Interviewer: The target is a bacterial TfoX C-terminal domain-containing protein, with this sequence: MTELTSMTNIGAEMARKLRAVGIHSAEELMETGSKEAFFRLKTLYPQVCLVHLYTLEGAVQNVEFNSLSRDQKRDLRAFSDCLKGRTPPPPKAANPSENEDRL

The starting nanobody, numbered sequentially along its chain, is: QVQLVESGGGPVEAGGSLRLSCAASGRTSSIDFMAWFRQAPGKEREFLSVLSLRSGVTSIADSVKGRFTMSRDPAKITVYLQMNGLKPEDTAVYYCAAFRLSDGSGINSAEGYKDWGQGTQVTVSS

This is the structural model for those sequences.
Amino acid sequence: MTELTSMTNIGAEMARKLRAVGIHSAEELMETGSKEAFFRLKTLYPQVCLVHLYTLEGAVQNVEFNSLSRDQKRDLRAFSDCLKGRTPPPPKAANPSENEDRL
Amino acid sequence: QVQLVESGGGPVEAGGSLRLSCAASGRTSSIDFMAWFRQAPGKEREFLSVLSLRSGVTSIADSVKGRFTMSRDPAKITVYLQMNGLKPEDTAVYYCAAFRLSDGSGINSAEGYKDWGQGTQVTVSS
């Protein structure tokens, strides 16, 4: 089993937290995936945030987390936002909701 | 294709307890999370709780924290919702749903779920 700290983006503090949620190796993190790992971490460590999810996905893909695509970051952000207890509002249509004659 | 079957609903007096069950069958190997939602008359489905089938870790909505607990049978694809201290405002149809990470990221939004049970009625009388 390969050490967690051998993975891109994974330092000693992140590795300690991952072990606390049952992820003990690079192979286990790759099999678990960034979203499941983040779900466990967020539940145990409330201060875990979106940057950590980027870090985990970068590790799984073996890239620096700043190299994730815009579409990948948007998907991960949606997952992180759902765990904050918020549902993102639907995109607003361009149809005005107010009658301008009322002014 | 997954079948979800809820059970355990029914009438209950205020202050009482119920335990709902949801059994999953069919193509269950791709399910990552299972969740409970409820829908009161005239309202949208409300997220209550989600459980990772891989780890057993749960998240629960603030509105029911302390009263409702989600759990699973580790030997099979069955999840439970233990509901304590029930109130008349808990009256709703309770739904079990299954989520796949391949389908998106909205694990606490009804729109993110493609597999739903038929629901079980919970009626809390005062």

All structures here are modeled, so every effect on binding is a prediction.

What does S105G do in the binder's CDR3?

Designer: It is predicted to be beneficial. Ser105 hydrogen-bonds to target Lys35 and Asp75 and rests against Ala78 and Phe79, whereas glycine only grazes Asp75 and Phe79. Binder Arg54 and Leu101 also lose contact with target Glu31 and Phe79, respectively. These losses don't explain the gain, though glycine may let the loop bend more comfortably. This variant becomes the template, the design on which further replacements are made.

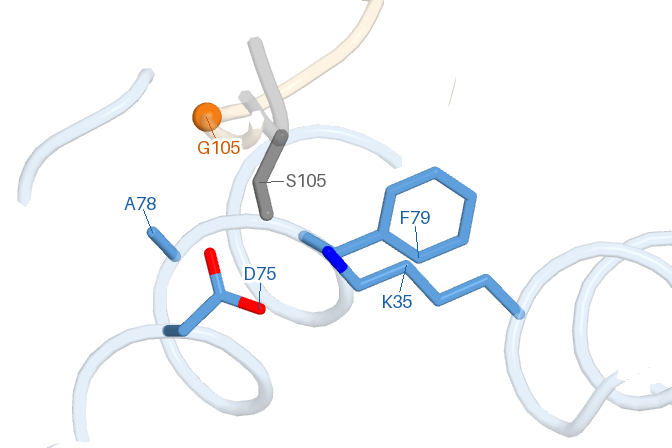
S105G, with the old side chain in gray, the new residue in orange, and target Lys35, Asp75, Ala78 and Phe79 in blue. The close-ups each come from a single predicted structure, whose polar contacts are dashed; the text counts only contacts that most of the models share.

Interviewer: And the same replacement in CDR2, S55G?

Designer: The calculation strongly disfavors it. Ser55 hydrogen-bonds to target Glu36 and lies against Arg40; with glycine, the binder has no reliable placement. The serine hydroxyl may be an important partner for that carboxylate. Ser55 stays.

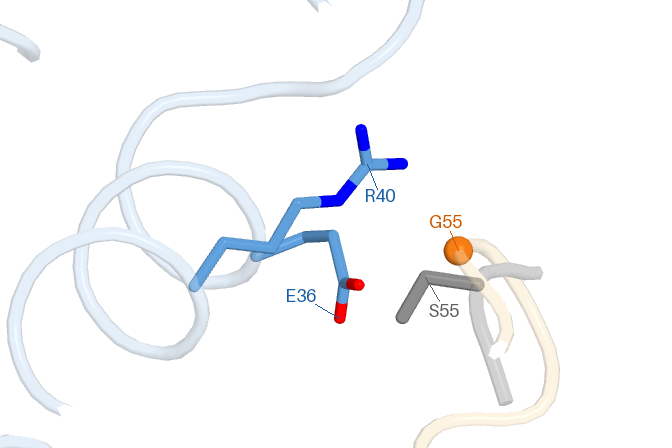
S55G beside target Glu36 and Arg40.

Interviewer: What about S59N, farther along CDR2?

Designer: It is predicted to be neutral. Either side chain sits against target Phe39, and an added contact between binder Phe33 and target Phe79 brings no clear advantage. The template keeps serine.

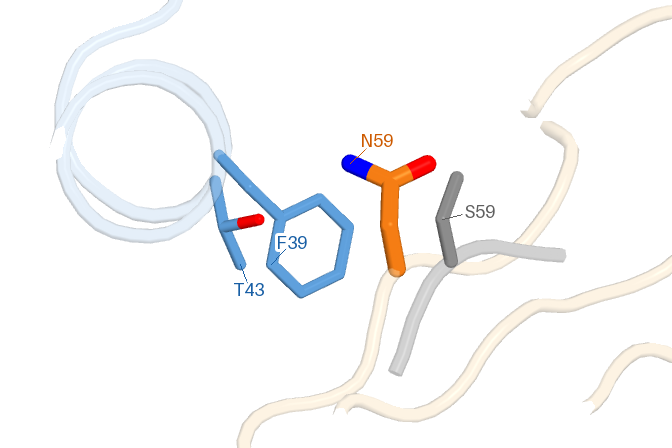
S59N with target Phe39 and Thr43.

Interviewer: How does S55R fare?

Designer: This variant is far less likely to bind, by the model, and is dropped. No dependable pose emerges. Arginine could in principle pair with target Glu36, but it removes the hydroxyl and brings bulk and positive charge near target Arg40. Together with the glycine result, this suggests a need for a short hydrogen-bonding side chain.

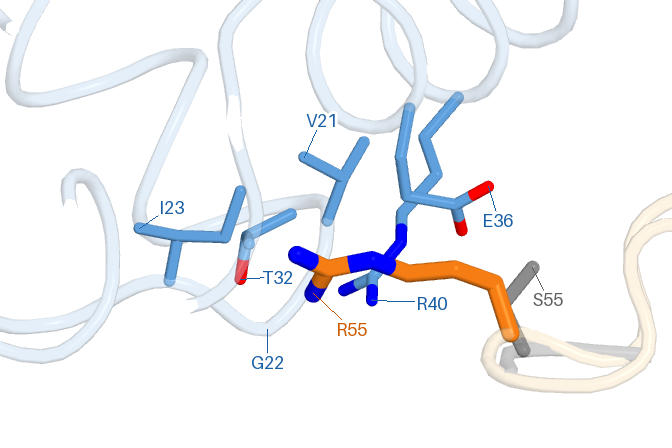
S55R laid onto the earlier pose, with target Thr32, Glu36 and Arg40 among the residues shown.

Interviewer: Back in CDR3, what happens with G106V?

Designer: It is predicted to be highly deleterious. Gly106 only brushes target Ala78, Phe79 and Cys82. Valine settles against Cys82, and binder Arg54 gains a hydrogen bond to the target's Glu31 backbone, so the contacts don't account for the loss. Perhaps a side chain that branches so near the backbone strains the loop. The template is unchanged.

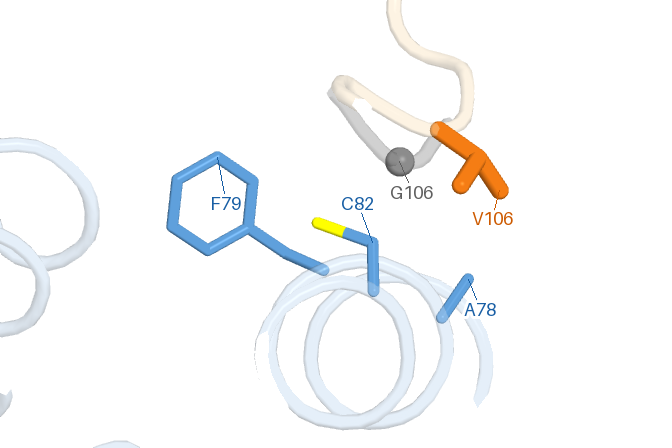
G106V near target Ala78, Phe79 and Cys82.

Interviewer: And F33W, in CDR1?

Designer: The calculation disfavors it. Phe33 meets target Phe39, while tryptophan also reaches Glu36 and Phe79. Touching more residues need not mean fitting better, and the larger ring may crowd this spot. Phe33 is retained.

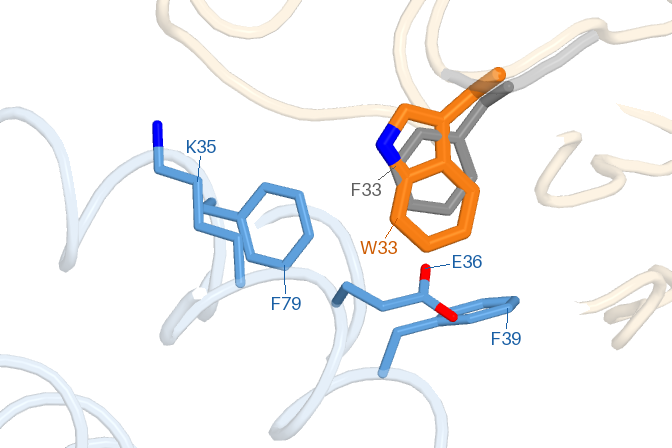
F33W with target Lys35, Glu36, Phe39 and Phe79.

Interviewer: What does R54W do in CDR2?

Designer: It makes binding much less likely, by the model. Arg54 lies along target Glu36, though close to the like charge of Arg40. Tryptophan removes that possible repulsion, yet the binder can no longer be placed with confidence. A rigid, bulky ring may suit this charged patch poorly. Arginine stays.

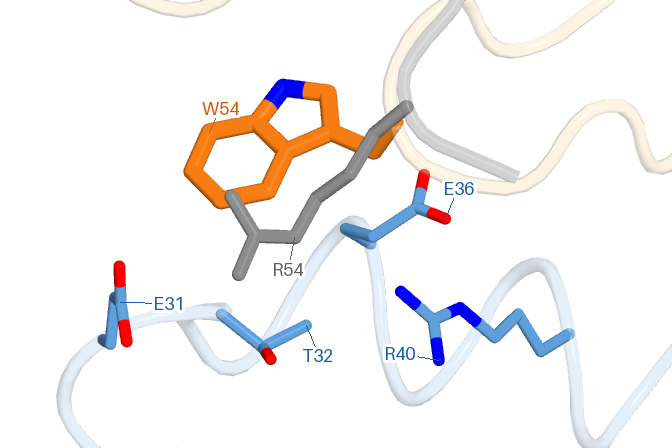
R54W among target Glu31, Thr32, Glu36 and Arg40.

Interviewer: And T58A, in the same loop?

Designer: The calculation is indifferent to it. Threonine and alanine both merely skim target Phe39 and Thr43, so this side chain probably contributes little to the interface. The template keeps Thr58.

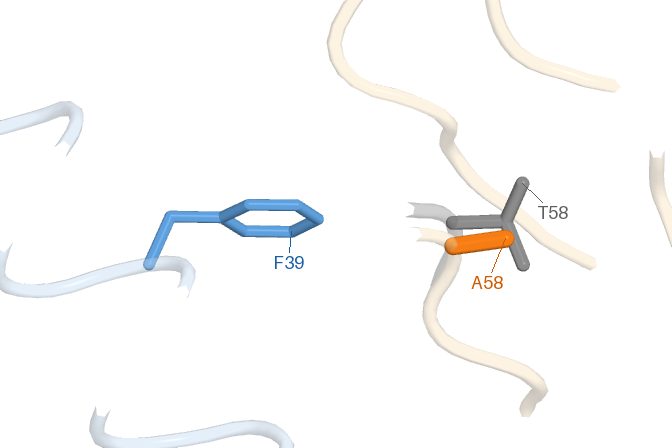
T58A near target Phe39.

Interviewer: Suppose T58W is combined with N108Y and S109H in CDR3?

Designer: That set is strongly disfavored by the calculation and is not kept. The pose shifts, and Trp58 scarcely reaches target Thr43. Asn108's hydrogen bond to the target's Cys82 backbone gives way to tyrosine contacts with Leu83 and Arg86, while His109 bonds to the target's Gly85 backbone. Despite other gains, binder Val50 and Ser55 lose their packing with target Phe39 and Arg40. The new seating may be poorer, but no single replacement can be blamed.

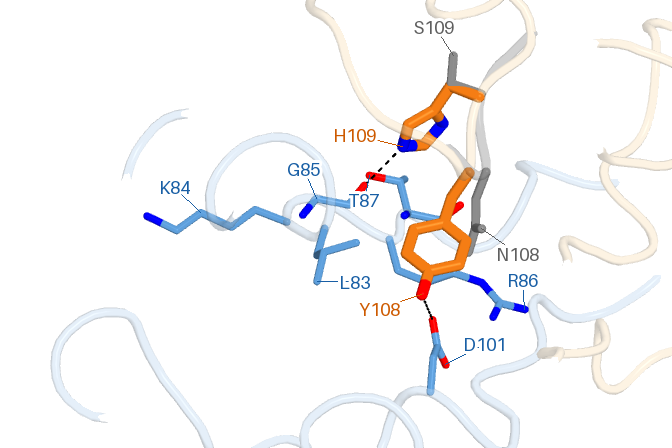
N108Y and S109H near target Leu83, Gly85 and Arg86, with the old binder laid onto the new pose.

Interviewer: What about L101F, G106N and I107T together in CDR3?

Designer: The calculation favors them, and all three enter the template. Leu101 meets only target Lys35, while phenylalanine also reaches Glu36 and Phe79. Asn106 hydrogen-bonds to the target's Ala78 backbone and lies against Phe79 and Cys82. Thr107, however, largely gives up isoleucine's contacts with target Phe39, Phe79 and Leu83. Binder Phe33 and Phe99 now meet Phe79 too, so aromatic packing may outweigh that loss, although the individual contributions cannot be separated.

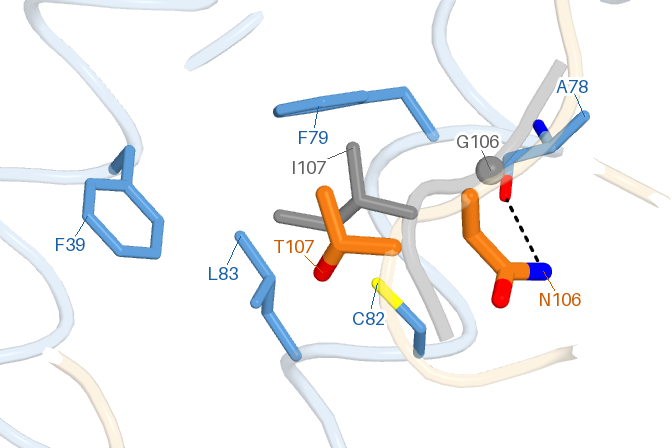
I107T and G106N with target Phe39, Ala78, Phe79, Cys82 and Leu83.

Interviewer: How does a CDR2 variant with S52G, S55G and V57E do?

Designer: It is predicted to be severely deleterious and is set aside, having no trustworthy pose. In the template, both serines hydrogen-bond to target Glu36, and Val57 covers target Phe39 and Thr43. The replacements remove the hydroxyls and put a charge by an aromatic ring. Given its earlier result, S55G might be enough to explain this.

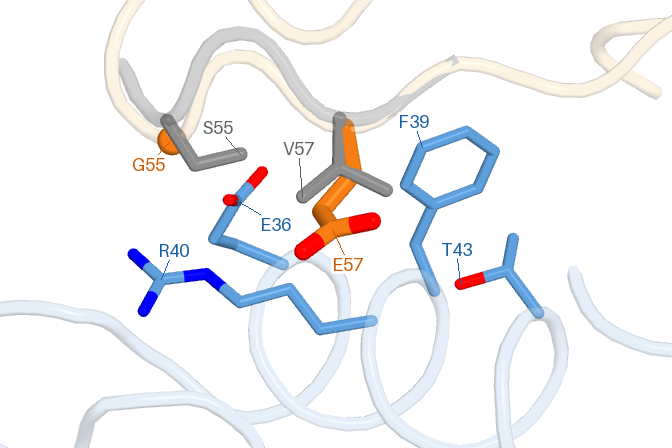
V57E and S55G laid onto the earlier pose, beside target Glu36, Phe39, Arg40 and Thr43.

Interviewer: What does T107F do in CDR3?

Designer: This variant is more likely to bind, by the model, and becomes the template. Threonine hardly reaches target Phe79, Cys82 and Leu83, whereas phenylalanine nestles against them, plausibly filling a hydrophobic patch. The binder's backbone also gains hydrogen bonds, from Gly104 to target Lys35 and from Gly105 to target Asp75 and Phe79, although binder Phe99 and Asn106 lose their packing with Phe79.

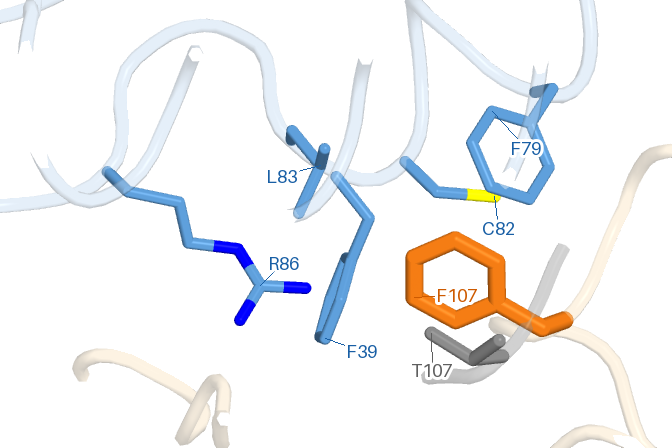
T107F with target Phe39, Phe79, Cys82, Leu83 and Arg86.

Interviewer: And R54S, in CDR2?

Designer: The predicted effect is neutral. Arg54 now hydrogen-bonds to the target's Thr32 backbone and leans on Glu36; serine instead hydrogen-bonds to Glu36. One polar interaction seems to substitute for another, so the positive charge looks dispensable. The template retains arginine.

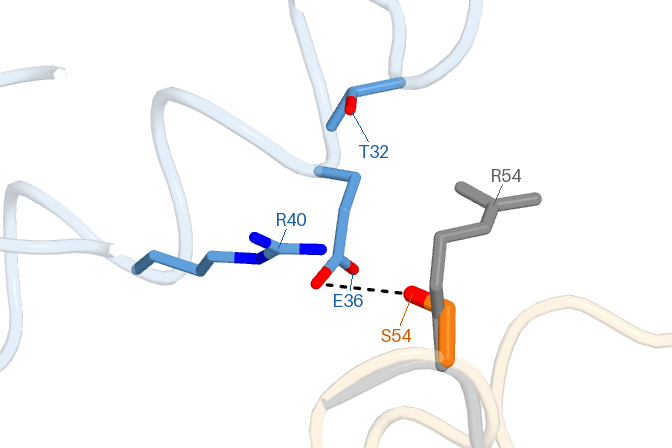
R54S beside target Thr32, Glu36 and Arg40.

Interviewer: What about V57I nearby?

Designer: Binding is about as likely as before, by the model. Isoleucine preserves valine's contacts with target Phe39 and Thr43 and adds Arg40, while binder Arg54 gains a bond to the target's Glu31 backbone. There appears to be room for the extra carbon but little reward, and Val57 stays.

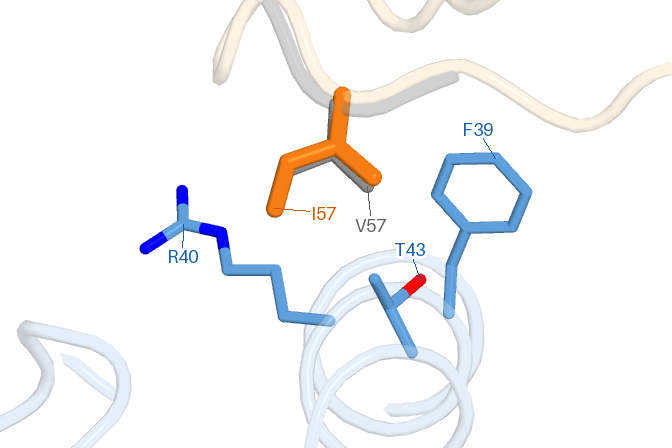
V57I with target Phe39, Arg40 and Thr43.

Interviewer: How do R54T and S55P in CDR2 fare with G104D in CDR3?

Designer: The calculation heavily disfavors the combination, so the template stands. No convincing pose remains to compare with Arg54 and Ser55 at target Glu36, or Gly104 at target Lys35. Proline removes the serine hydroxyl and constrains the backbone, which fits the sensitivity of position 55, but the other replacements may contribute.

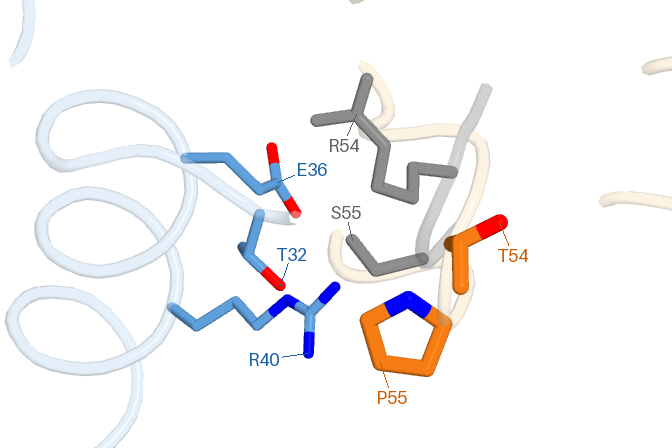
R54T and S55P near target Thr32, Glu36 and Arg40.

Interviewer: And G105R, N106S and N108S, all in CDR3?

Designer: They are predicted to be very deleterious together and are not adopted. In the template, Gly105 bonds to target Asp75 and Phe79, Asn106 touches target Cys82, and Asn108 bonds to target Cys82 and Arg86. In the variant the binder shifts: Arg105's backbone bonds to target Arg40, and Ser106 to target Glu36, which Ser108 just grazes. CDR3 seems to have lost its fit to its usual helix, though the responsible replacement is unclear.

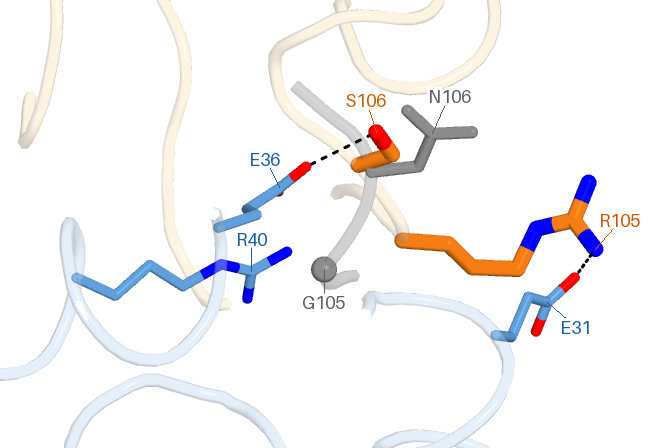
G105R and N106S with target Glu31, Glu36 and Arg40, the old binder laid onto the new pose.

Interviewer: What happens with R54S, V57R and F101A?

Designer: Binding becomes far less likely, by the model, and the pose is too uncertain to read. R54S alone is neutral, so suspicion falls on the others. Arginine replaces Val57's nonpolar contact with target Phe39 and brings positive charge near Arg40, while alanine removes the ring that meets target Lys35, Glu36 and Phe79. Either could be costly. The template is unchanged.

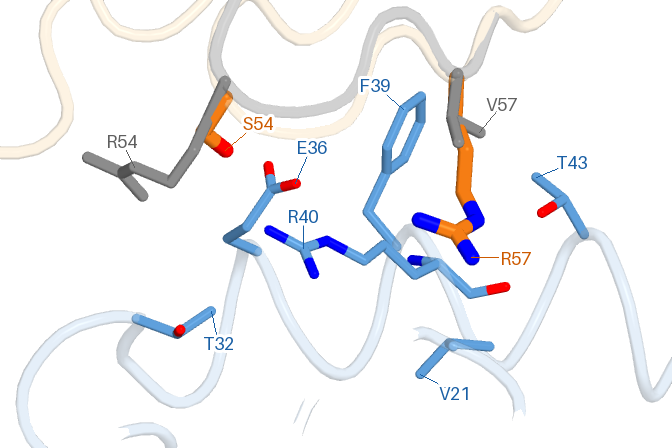
V57R and R54S laid onto the earlier pose, near target Glu36, Phe39, Arg40 and Thr43.

Interviewer: Which design comes out best overall?

Designer: The template carrying L101F, S105G, G106N and I107F relative to the start. By the model, it is far more likely to bind than the starting nanobody, and its interface is confidently predicted.

Its sequence is: QVQLVESGGGPVEAGGSLRLSCAASGRTSSIDFMAWFRQAPGKEREFLSVLSLRSGVTSIADSVKGRFTMSRDPAKITVYLQMNGLKPEDTAVYYCAAFRFSDGGNFNSAEGYKDWGQGTQVTVSS

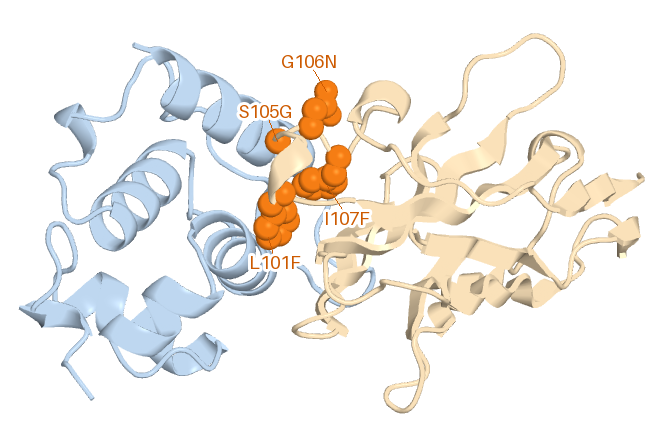
The whole final complex, with the target pale blue, the binder pale orange and the side chains that differ from the start as orange spheres.

Interviewer: So what does this target want from a binder?

Designer: The predictions favor nonpolar cover for target Phe39 and Phe79, bordered by hydrogen bonds. Around Phe39, that means binder Phe33, Val50 and valine or isoleucine at 57. Binder Ser52 and Ser55 offer short polar side chains to target Glu36, with the clearest evidence for Ser55. Position 54 accepts arginine or serine, 58 threonine or alanine, and 59 serine or asparagine.

In CDR3, they favor phenylalanine over threonine at 107, against target Phe79, Cys82 and Leu83, and glycine at 105, where the backbone does the bonding. Binder Phe101 and Asn106 are supported only as part of a group. Binder Asn108 bonds to target Cys82 and Arg86, and framework Ile60, Asp62 and Lys65 reach the target's Arg86 and Thr87, though no variant isolates their value.

The predictions argue against replacing binder Ser55, placing tryptophan at 33 or 54, or putting valine at 106. They also disfavor the combinations that shift the pose, even when new contacts appear.